# Minibinder design against a DUF4148 domain protein

The target was a DUF4148 domain-containing protein from Oxalobacteraceae.

Target sequence: MFTMSRKLASIAILTGLAALSIQSSYARDTDFAKDHPRRAEVIQREKHQKATNAKDAKNGSLTQAQAHQLNKEDNSIRREERADAAAGGGRITKSEQKQLNQQENAVNAQRSADIQSNKAGIATGK

Starting minibinder: SSAEAEAAMREELRRLKDALGYDPSLPVEIRAALMELTSEYLAKKYGFDDTDVYIAVEKEFNSAQ

Every complex described here was modeled, and every binding outcome is a prediction rather than a measurement.

## The binder's first helix and its polar contacts

The first mutant changed S to D at position 2, in binder helix 1, where the serine had no steady contact with the target. The predicted result was binding on par with the running best, then the starting design, so the substitution was dropped. In a shifted pose, D2 formed a salt bridge with target R6, which evidently added little overall.

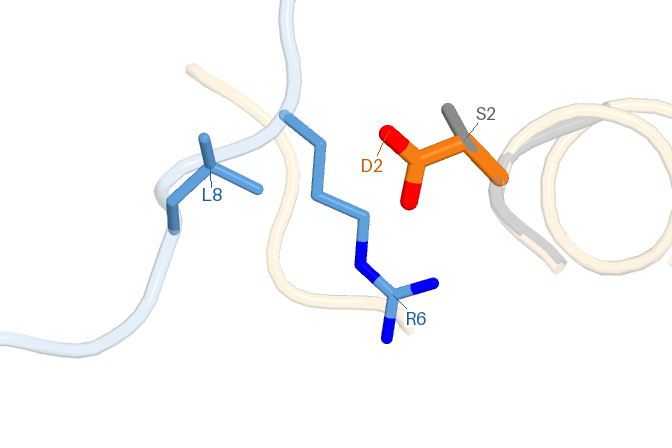
S to D at position 2 near target R6 and L8, with the old side chain gray, the new one orange and target residues blue. In every panel, a dashed line is a polar contact in that particular model; the discussion ignores those that don't recur across predictions.

The next mutant combined E to M at position 11, a helix 1 site without lasting contacts, and D to F at position 52, where the helix 3 aspartate paired with target K47. With both in place, the binder was predicted to fall far short of the running best. No reliable pose emerged. Replacing a salt bridge with an uncharged ring is a plausible cause, though neither substitution was tested alone.

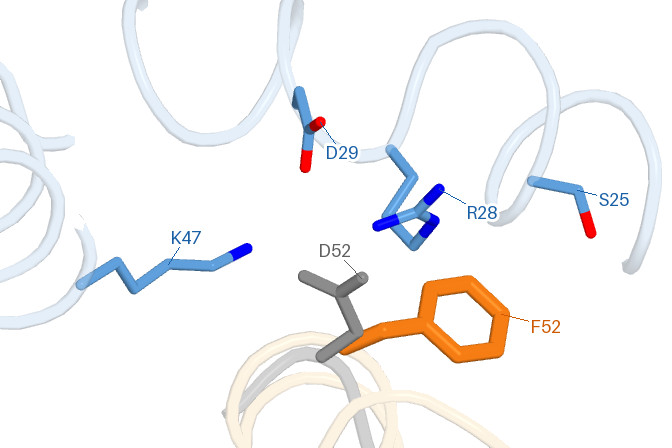
D to F at position 52, overlaid on the earlier pose, with target S25, R28, D29 and K47.

For A to M at position 7, another helix 1 site with no regular partner, the model expected binding to hold. The pose moved, but the longer side chain found no partner either, and the alanine was kept.

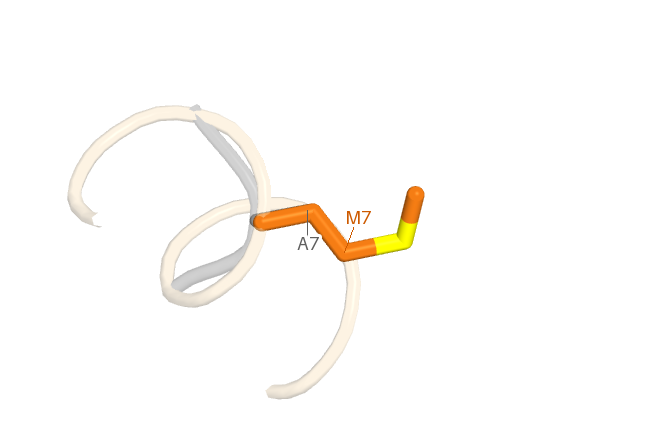
A to M at position 7, with no target residue close enough to draw.

R to A at position 31 removed a helix 2 side chain that hydrogen-bonded to the backbone of target A86. Owing to this substitution, the predicted complex weakened greatly, and the binder could not be placed with confidence. Alanine's methyl group cannot donate that bond, which probably helped hold the binder in position.

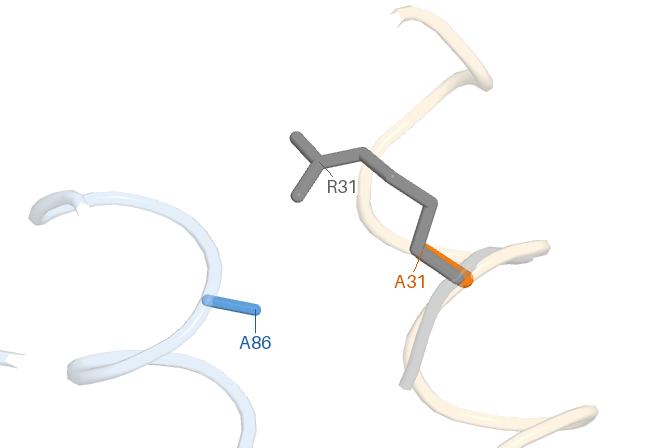
R to A at position 31, overlaid on the earlier pose, with target A86.

## Binder helix 3 and the target's K47 and Y26

T to D at position 51 replaced a helix 3 threonine that rested against target K47. Relative to the running best, it strengthened the predicted association and was carried forward. The pose adjusted, and D51 lay against target I43 and K47 while forming salt bridges with R78 and R82. Attraction to these arginines apparently outweighed repulsion from the target's nearby E46.

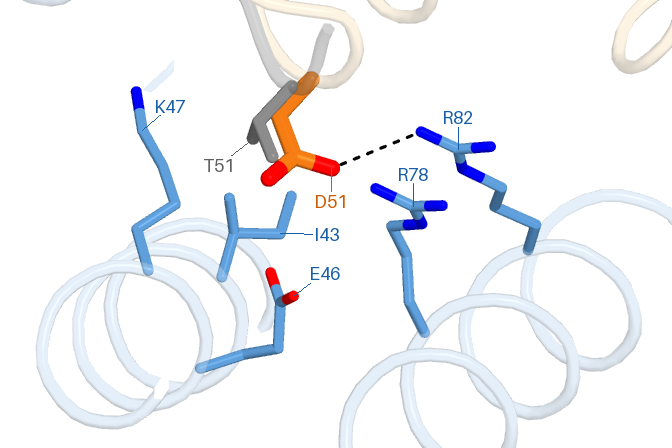
T to D at position 51 among target I43, E46, K47, R78 and R82.

The following mutant paired D to P at position 51, removing those salt bridges, with Y to T at position 54, where the tyrosine leaned on target R82. The prediction was a far looser binder than the running best, with no dependable pose. Proline carries no charge and can disturb a helix, while threonine offers much less surface than tyrosine. Either could have been responsible.

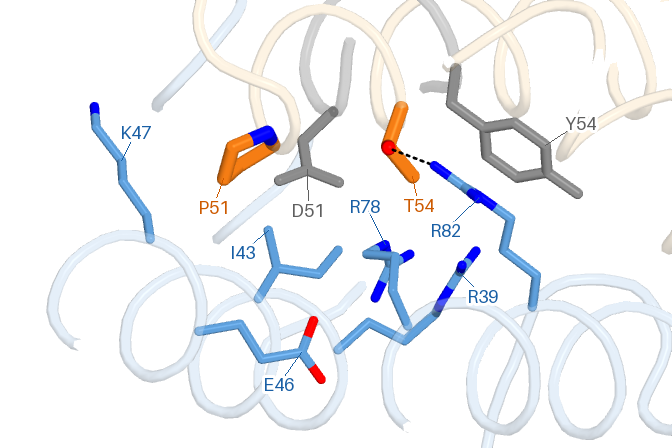
D to P at position 51 and Y to T at position 54, with target R39, I43, E46, K47, R78 and R82.

M to F at position 9 altered a helix 1 residue that made no consistent target contact. With phenylalanine in place, the binder was predicted to outperform the running best, and it took over that role. F9 settled against target Y26 in a shifted pose. Binder D51 also gained a salt bridge with K47, while binder E36 lost its close fit against R82. The gain may have come from the meeting of aromatic rings, the repositioning, or both.

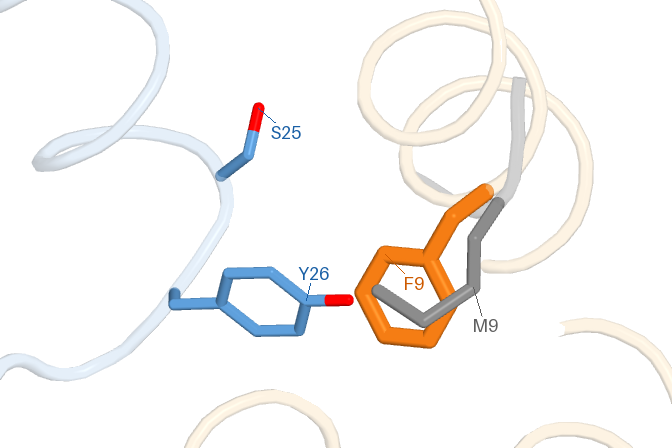
M to F at position 9 beside target S25 and Y26.

Next came F to R at position 48, a loop residue touching target Y26, together with D to V at position 51, which touched target I43 and bridged to K47, R78 and R82. For this pair, the model expected binding to fall steeply, and it found no convincing pose. The mutant removed an aromatic contact and a negative charge while adding a positive charge near a basic surface, so the loss could not be assigned to one substitution.

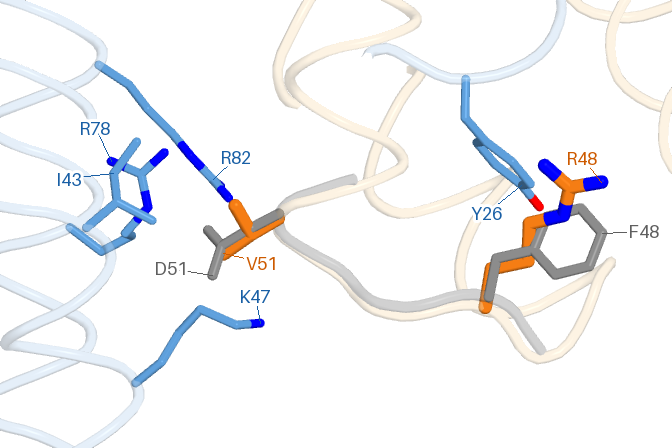
F to R at position 48 and D to V at position 51, overlaid on the earlier pose, with target Y26, I43, K47, R78 and R82.

## Around the target's R82 and the edges of the interface

Another mutant joined P to R at position 24, a loop site with no stable target contact, and A to V at position 32, where the helix 2 alanine only grazed target A86. Owing to the pair, the modeled complex strengthened, and both substitutions were carried forward. R24 stayed without a partner, but V32 nestled against target R82 and A83. As the pose shifted, binder R31 closed onto A86 and binder E36 returned to lie against R82. Better filling by valine is the likelier explanation, though a contribution from position 24 could not be excluded.

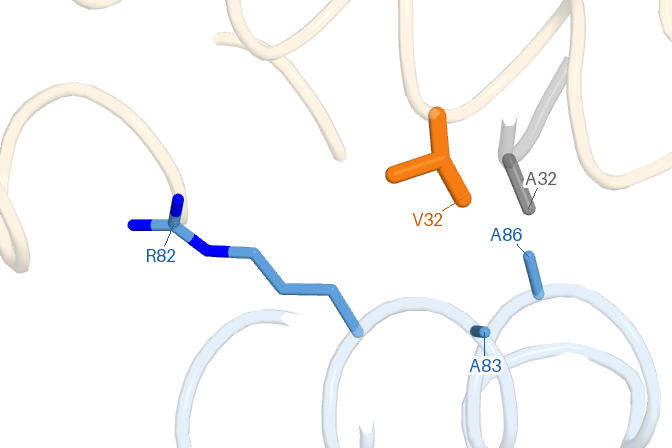
A to V at position 32 with target R82, A83 and A86.

K to L at position 59 replaced a helix 3 lysine that formed a salt bridge with target D29. Relative to the running best, it left the predicted association essentially unaltered and was not adopted. The pose shifted and leucine made no lasting contact, suggesting that this bridge was dispensable.

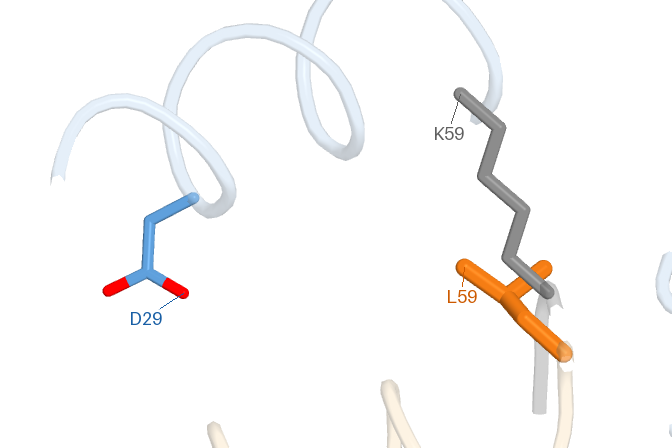
K to L at position 59 near target D29.

Y to R at position 54 exchanged only the tyrosine lying against target R82. The binder was predicted to be far looser than the running best, and no trustworthy pose remained. A positive charge beside target R78 and R82 would probably be repelled. The earlier mutant containing threonine here also fared badly, consistent with a need for the ring itself.

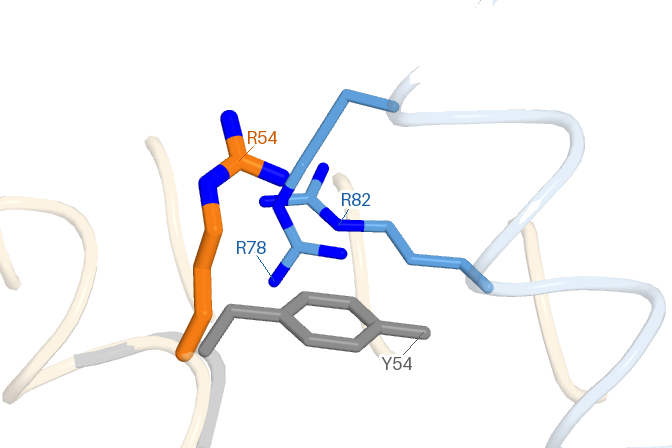
Y to R at position 54, overlaid on the earlier pose, with target R78 and R82.

S to D at position 2 was then tried on the updated binder, where the serine still had no steady partner. With aspartate in place, the binder was again predicted to match the running best, and the serine stayed. The pose shifted, but this time no bridge to target R6 formed, suggesting that the earlier one was incidental.

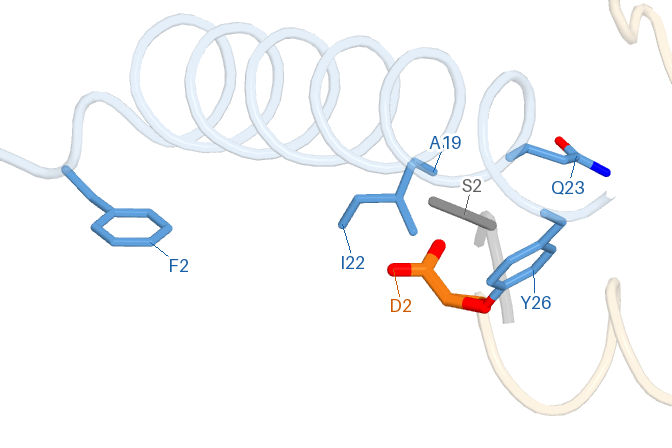
S to D at position 2 with target F2, A19, I22, Q23 and Y26.

## Binder helix 2 and the flanking contacts

E to Q at position 36 neutralized a helix 2 residue that bridged to target R79 and R82 and lay along the latter. For this substitution, the model expected binding to hold, and it was not kept. Q36 hydrogen-bonded to R82. In the shifted pose, binder F9 and F48 regained contact with target Y26, and binder D50 paired with R82, which may have offset the lost salt bridges.

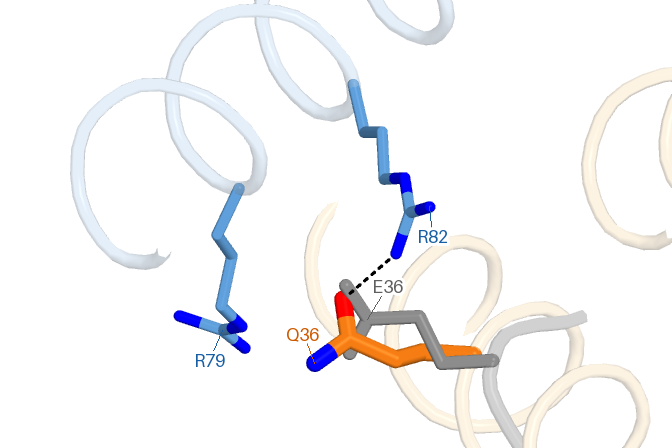
E to Q at position 36 with target R79 and R82.

V to K at position 32 replaced the valine seated against target R82 and A83. Owing to the lysine, the predicted complex weakened. K32 touched the same residues, but the pose moved: binder R31 no longer lay snugly on A86, and binder E36 lost both its bridge to R79 and its fit against R82. A long, positive side chain probably suited this arginine-lined spot less well than a compact, nonpolar one.

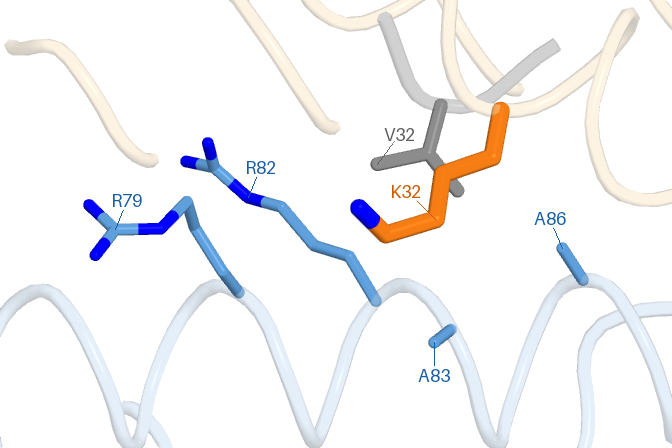
V to K at position 32 with target R79, R82, A83 and A86.

E to P at position 36 was combined with E to Y at position 58, removing salt bridges to target R79 and R82 and to target R39, respectively. Relative to the running best, the pair greatly weakened the predicted association, leaving no credible pose. Since glutamine was tolerated at 36, the lost charge there seemed an insufficient explanation. Proline may have distorted helix 2, or the bridge to R39 may have mattered.

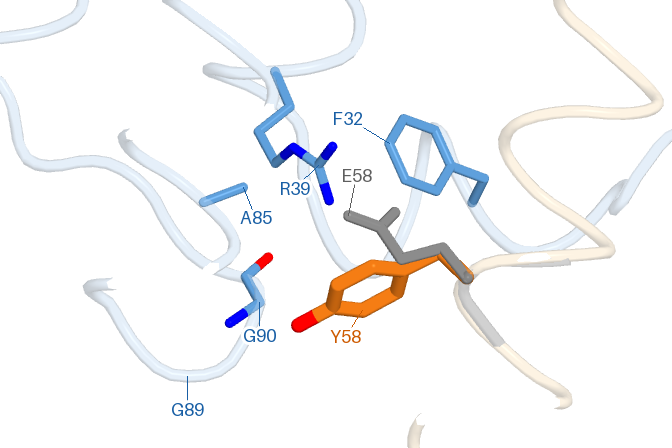
E to Y at position 58, overlaid on the earlier pose, with target F32, R39, A85, G89 and G90.

F to L at position 9 replaced a phenylalanine that, in the running best's current pose, no longer touched the target consistently. Binding was predicted to be on par with the running best, and F9 was retained. Leucine made no steady contact either, while binder D50 gained a salt bridge with target R82 as the pose shifted. The ring therefore appeared unnecessary in this background.

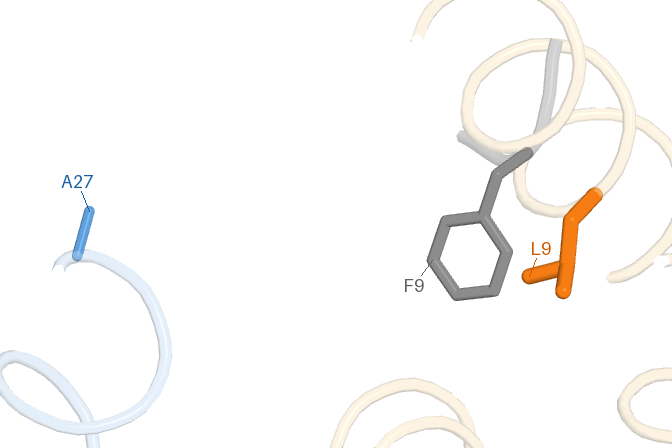
F to L at position 9 near target A27.

## The overall best design

The best design carried M to F at position 9, P to R at position 24, A to V at position 32 and T to D at position 51. It had a confidently modeled interface and was predicted to bind far better than the starting design.

Its sequence: SSAEAEAAFREELRRLKDALGYDRSLPVEIRVALMELTSEYLAKKYGFDDDDVYIAVEKEFNSAQ

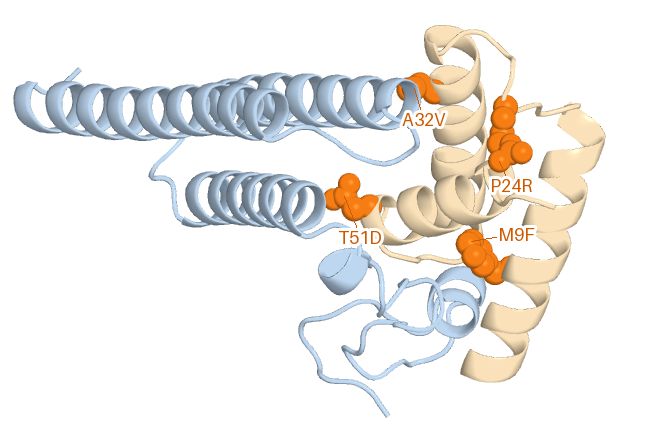
The final complex, with the target pale blue, the binder pale orange and the side chains that differ from the start shown as orange spheres.

## What this target wants from a binder

The predictions favored acidic side chains facing the target's basic surface. The clearest case was binder D51, which reached target R78 and R82. Binder D49 and D52 paired with K47, D52 also with R28, and E58 with R39, although their individual worth was never isolated. Binder E36 bridged to R79 and R82, but neutral, polar glutamine served about as well.

The predictions also favored R31 for its hydrogen bond to the backbone of target A86, Y54 against target R82, and a compact nonpolar residue such as valine at position 32. Binder V28, beside target A83, A86 and A87, and I55, against target F32, supplied further nonpolar contacts but were never varied. Binder positions 2, 7 and 59 tolerated the substitutions tried, and leucine could stand in for F9.

The predictions argued against positive charge at binder positions 32 and 54 and against trimming R31 to alanine. Every double mutant that removed an acid from position 51, 52 or 58 also fared very poorly, including those that put proline into a helix, so these acids are best preserved until tested singly.